User: What is the target?

Reply: It is a crAss001_48 related protein from Vibrio, possibly just one domain of it.

Target sequence: MRNEPDYLIRMEQEQEELQEKIQKLEAFAYHNSKFLTLPLVEQLHLSMQLGHMRAYASVLHARIIDKRIKLGGGCSKFDNDE

User: Here is the starting antibody Fv: VH: EVQLVESGGGLVQPGGSLRLSCAASGFTFDFDGIHWVRQAPGKGLEWVAVIIVWLDITAYADSVKGRFTISADTSKNTAYLQMNSLRAEDTAVYYCAREDIYDPDYSGYWGQGTLVTVSS VL: DIQMTQSPSSLSASVGDRVTITCRASQDIGILLAWYQQKPGKAPKLLIYSADKLESGVPSRFSGSGSGTDFTLTISSLQPEDFATYYCQQDYSLRDTFGQGTKVEIK

Where does it sit?

Reply: It covers a mostly helical site. Numbering runs sequentially along each chain, without an antibody scheme. The heavy chain lies against target Lys21, Lys24, Leu25, Phe28, Asn32 and Leu38, the light chain meets Ser33 and Thr37, and both reach Lys34. The structures and binding effects here are computed predictions, not measurements.

User: What does the first step, light-chain Y92R+S93R, do?

Reply: Predicted binding is much weaker. In CDR-L3, Tyr92 hydrogen-bonds through backbone to target Ser33 and Lys34, and both original residues touch Thr37. The variant has no reliable pose, but two arginines near Lys34 may bring charge repulsion.

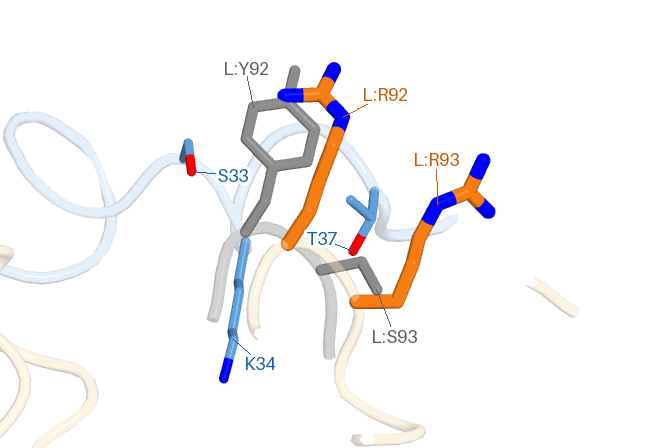
Light-chain Y92R+S93R by target Ser33, Lys34 and Thr37, with old side chains gray, new ones orange and the target blue. Only one of the repeated predictions is pictured each time, with dashes for its possible hydrogen bonds; the text goes by what most predictions agree on, which may be fewer bonds.

User: And heavy-chain F31R + light-chain L94D?

Reply: This is a far poorer predicted binder. Phe31 in CDR-H1 rests against target Lys21 and Lys24, while Leu94 makes a backbone hydrogen bond to Thr37. The new placement is uncertain; arginine plausibly suits those lysines poorly.

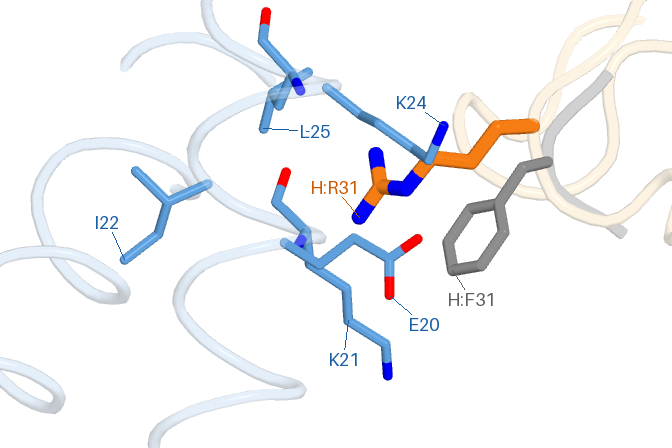
Heavy-chain F31R, overlaid on the earlier pose, near target Lys21 and Lys24.

User: What about heavy-chain Y102K + light-chain L94R?

Reply: The pair is predicted to diminish binding sharply. Tyr102 in CDR-H3 lies against target Lys24 and Phe28, and Leu94 meets Thr37. No dependable pose emerges, though adding positive charge opposite a lysine-rich site is a likely liability.

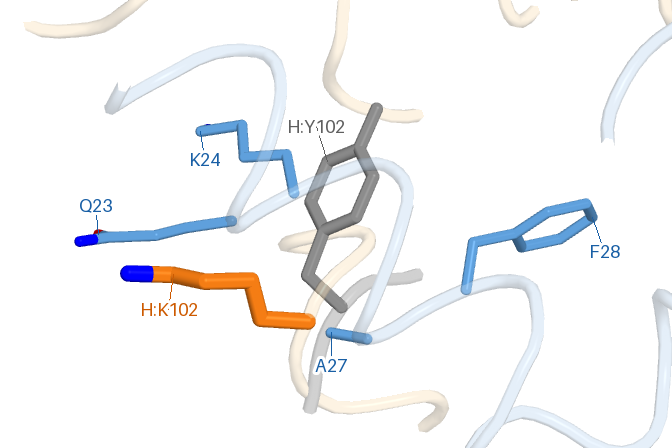
Heavy-chain Y102K near target Lys24 and Phe28.

User: Heavy-chain I57W+Y102V?

Reply: It is predicted to bind worse. Ile57 in CDR-H2 touches target Phe28 and Leu38. Tryptophan may crowd that spot, or valine may lack the reach of Tyr102, but the pose is too uncertain to tell.

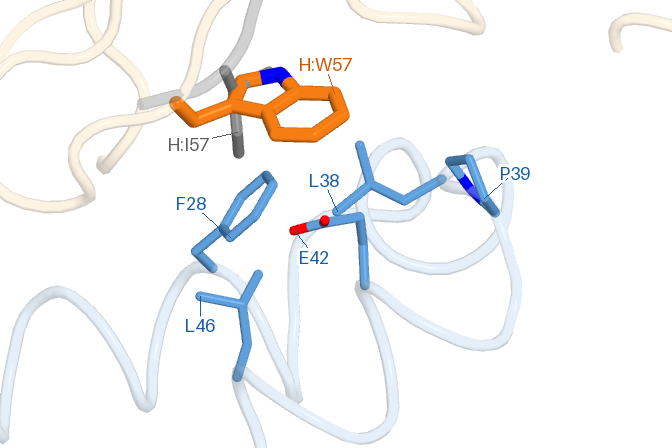
Heavy-chain I57W near target Phe28 and Leu38.

User: How does heavy-chain L55H+Y102L fare?

Reply: It is predicted to bind much more weakly, with no trustworthy pose. Leu55 in CDR-H2 covers target Leu25 and Phe28, a greasy patch that may disfavor polar histidine. Losing the Tyr102 ring could also matter.

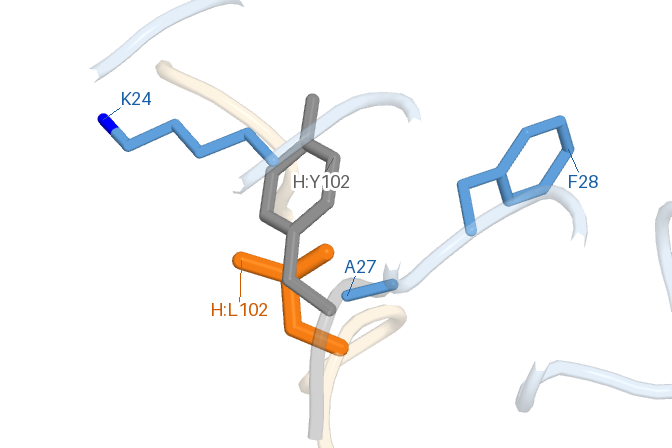
Heavy-chain Y102L beside target Lys24 and Phe28.

User: Heavy-chain V53A + light-chain G30S?

Reply: Predicted binding is stronger, and this becomes the current lead. Neither position, in CDR-H2 and CDR-L1 respectively, touches the target consistently before or after, so contacts do not explain the gain.

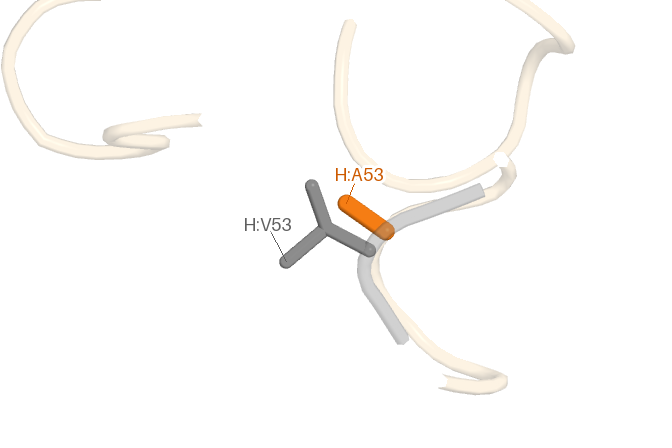
Heavy-chain V53A, with no target residue close enough to draw.

User: What happens with heavy-chain W54F+I101M?

Reply: Predicted binding is essentially unchanged, so the current lead stays. Like tryptophan, Phe54 touches target Lys21, Lys24 and Leu25. Met101 in CDR-H3 keeps the backbone hydrogen bond to Asn32 but trades Phe28 for Lys34. Heavy-chain Ile52 picks up Phe28, perhaps compensating.

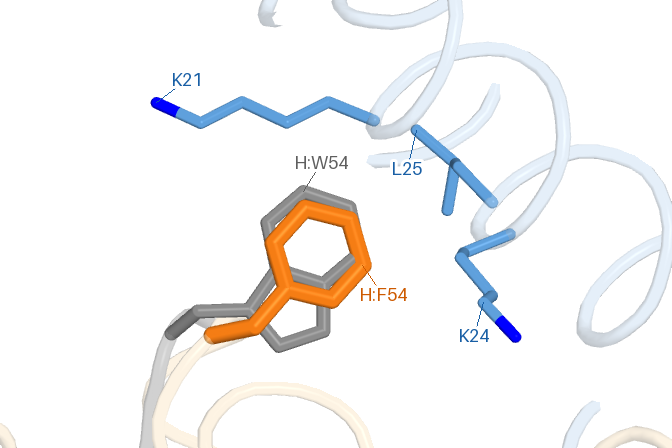
Heavy-chain W54F against target Lys21, Lys24 and Leu25.

User: Heavy-chain L55I+I57K?

Reply: That is a poorer predicted binder, and its pose shifts. Ile55 leaves target Leu25 and Phe28 for Pro39, while Lys57 holds no lasting contact in place of Phe28 and Leu38. Giving up this hydrophobic cover probably costs.

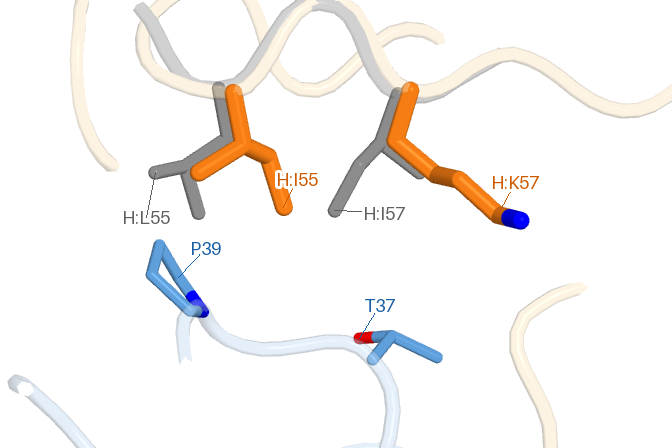
Heavy-chain L55I+I57K near target Thr37 and Pro39, with the old binder overlaid on the new pose.

User: And light-chain Y92F+S93Q?

Reply: These changes are predicted to diminish binding. Phe92 keeps target Ser33 but loses Thr37 and the backbone bond to Lys34, and Gln93 only grazes those two. Neighboring Leu94 loses its hold on Lys34 and Leu38 in the current lead, suggesting a looser loop.

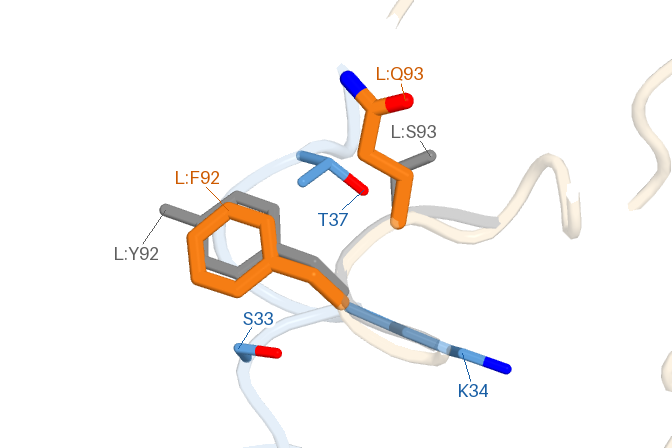
Light-chain Y92F+S93Q beside target Ser33, Lys34 and Thr37.

User: Heavy-chain D56G + light-chain L94I?

Reply: This variant is predicted to bind more tightly and becomes the current lead. Ile94 stays against target Lys34, giving up Leu38 while making a backbone hydrogen bond to Thr37. Position 56 makes no persistent contact either way, though glycine may relax CDR-H2. Either change could be responsible.

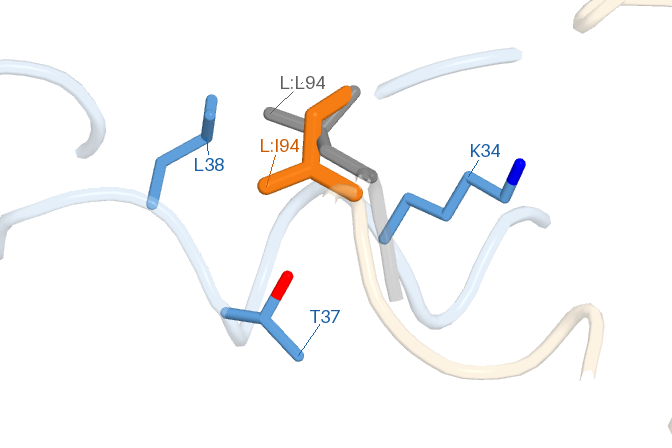
Light-chain L94I near target Lys34, Thr37 and Leu38.

User: What of heavy-chain L55F + light-chain Y92W?

Reply: Predicted binding is weaker. Trp92 preserves the tyrosine's contacts with target Ser33, Lys34 and Thr37. Phe55 keeps Leu25 but swaps Phe28 for Leu46. Although heavy-chain Ile52 gains Phe28 and Trp54 gains Met53, the bulkier residues may fit less well.

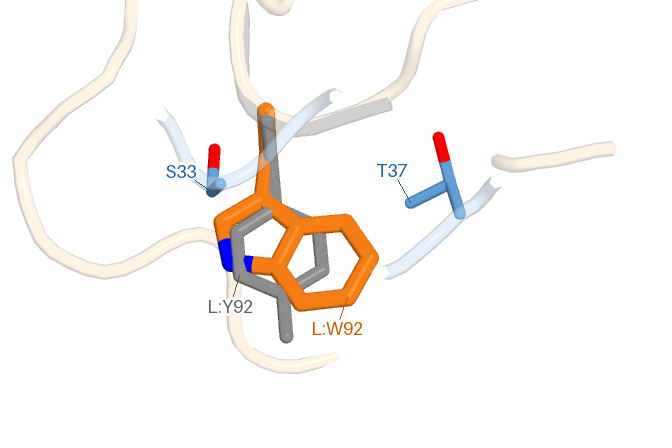
Light-chain Y92W beside target Ser33 and Thr37.

User: Heavy-chain L55F+Y106T?

Reply: It is predicted to bind worse. Phe55 retains target Leu25 and Phe28 and adds Lys24, but heavy-chain Tyr102 loses Phe28. Position 106 in CDR-H3 has no regular contact before or after. Both Phe55 variants fall short, hinting that leucine fits better, though neither isolates it.

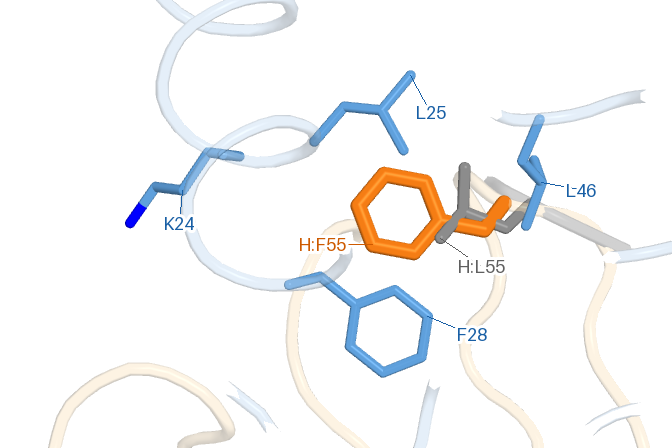
Heavy-chain L55F among target Lys24, Leu25, Phe28 and Leu46.

User: Heavy-chain F31M+E99Y?

Reply: The result is a poorer predicted binder. Met31 keeps target Lys21 but moves from Lys24 to Glu20. Tyr99 in CDR-H3 replaces a salt bridge to Lys34 with a hydrogen bond. A new bridge from heavy-chain Asp32 to Lys24 apparently cannot offset the lost charge pair or ring.

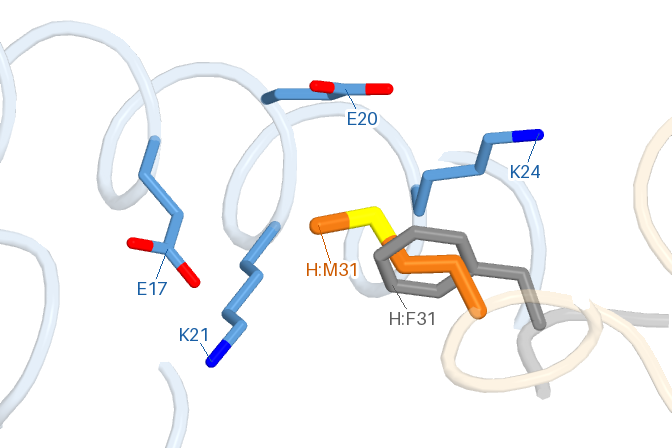
Heavy-chain F31M near target Glu20, Lys21 and Lys24.

User: And heavy-chain F31N+I101H?

Reply: Predicted binding is far weaker. Asn31 hydrogen-bonds to target Lys24 but loses Lys21, and His101 keeps Phe28 without the backbone bond to Asn32. Heavy-chain Leu55 also slips off Leu25, and Tyr102 off Phe28, so the polar pair may unsettle the wider packing.

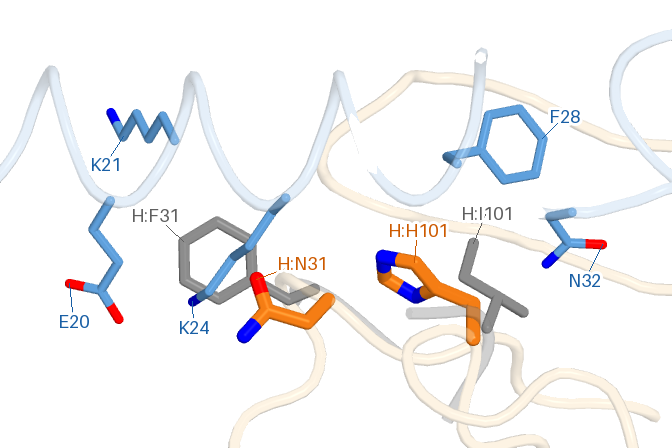
Heavy-chain I101H+F31N near target Lys21, Lys24, Phe28 and Asn32.

User: Heavy-chain I101V+Y106V?

Reply: The pair is predicted to boost binding and becomes the current lead. Val101 preserves both the contact with target Phe28 and the backbone bond to Asn32, while Val106, like tyrosine, makes no stable contact. Heavy-chain Ile52 now reaches Phe28, which may help, but that also appears in variants that do not improve.

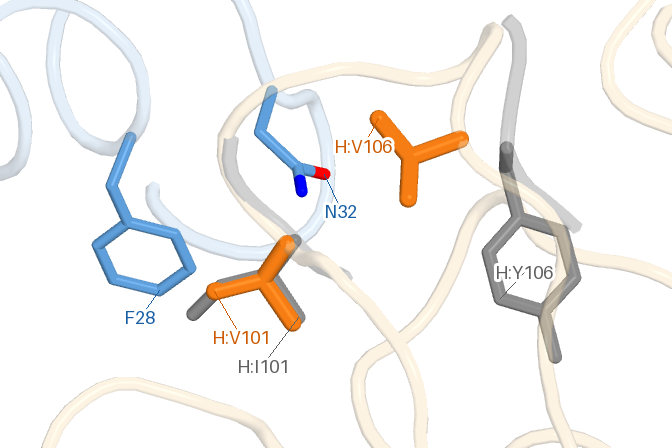
Heavy-chain I101V+Y106V with target Phe28 and Asn32.

User: Which design is best overall?

Reply: That one, carrying heavy-chain V53A+D56G+I101V+Y106V and light-chain G30S+L94I. It is predicted to bind much better than the start, with a confidently modelled interface.

Final sequences: VH: EVQLVESGGGLVQPGGSLRLSCAASGFTFDFDGIHWVRQAPGKGLEWVAVIIAWLGITAYADSVKGRFTISADTSKNTAYLQMNSLRAEDTAVYYCAREDVYDPDVSGYWGQGTLVTVSS VL: DIQMTQSPSSLSASVGDRVTITCRASQDISILLAWYQQKPGKAPKLLIYSADKLESGVPSRFSGSGSGTDFTLTISSLQPEDFATYYCQQDYSIRDTFGQGTKVEIK

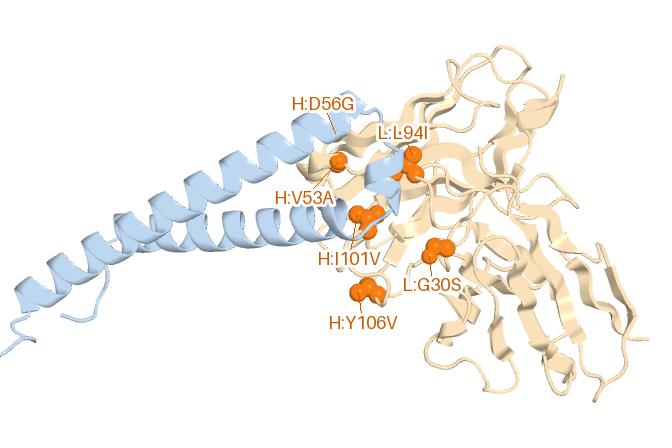
The final complex, target pale blue and binder pale orange, with changed side chains as orange spheres.

User: So what does this target want?

Reply: The predictions favor hydrophobic cover around target Leu25, Phe28 and Leu38, from aliphatic heavy-chain Ile52, Leu55, Ile57 and Val101. They favor aromatic rings along target Lys21 and Lys24, from heavy-chain Phe31, Trp54 and Tyr102. Target Lys34 is met by three acids: heavy-chain Glu99 and light-chain Asp91 and Asp96. Backbone hydrogen bonds tie heavy-chain Val101 to target Asn32, light-chain Tyr92 to Ser33 and Lys34, and light-chain Ile94 to Thr37.

They disfavor added positive charge, polar replacements in the hydrophobic contacts, extra bulk at heavy-chain 55 or 57, and losing Glu99 or the rings at heavy-chain 31 and 102. The predicted gains come from conservative swaps and positions outside direct contact. Because every step pairs two changes, each single-residue preference remains an inference.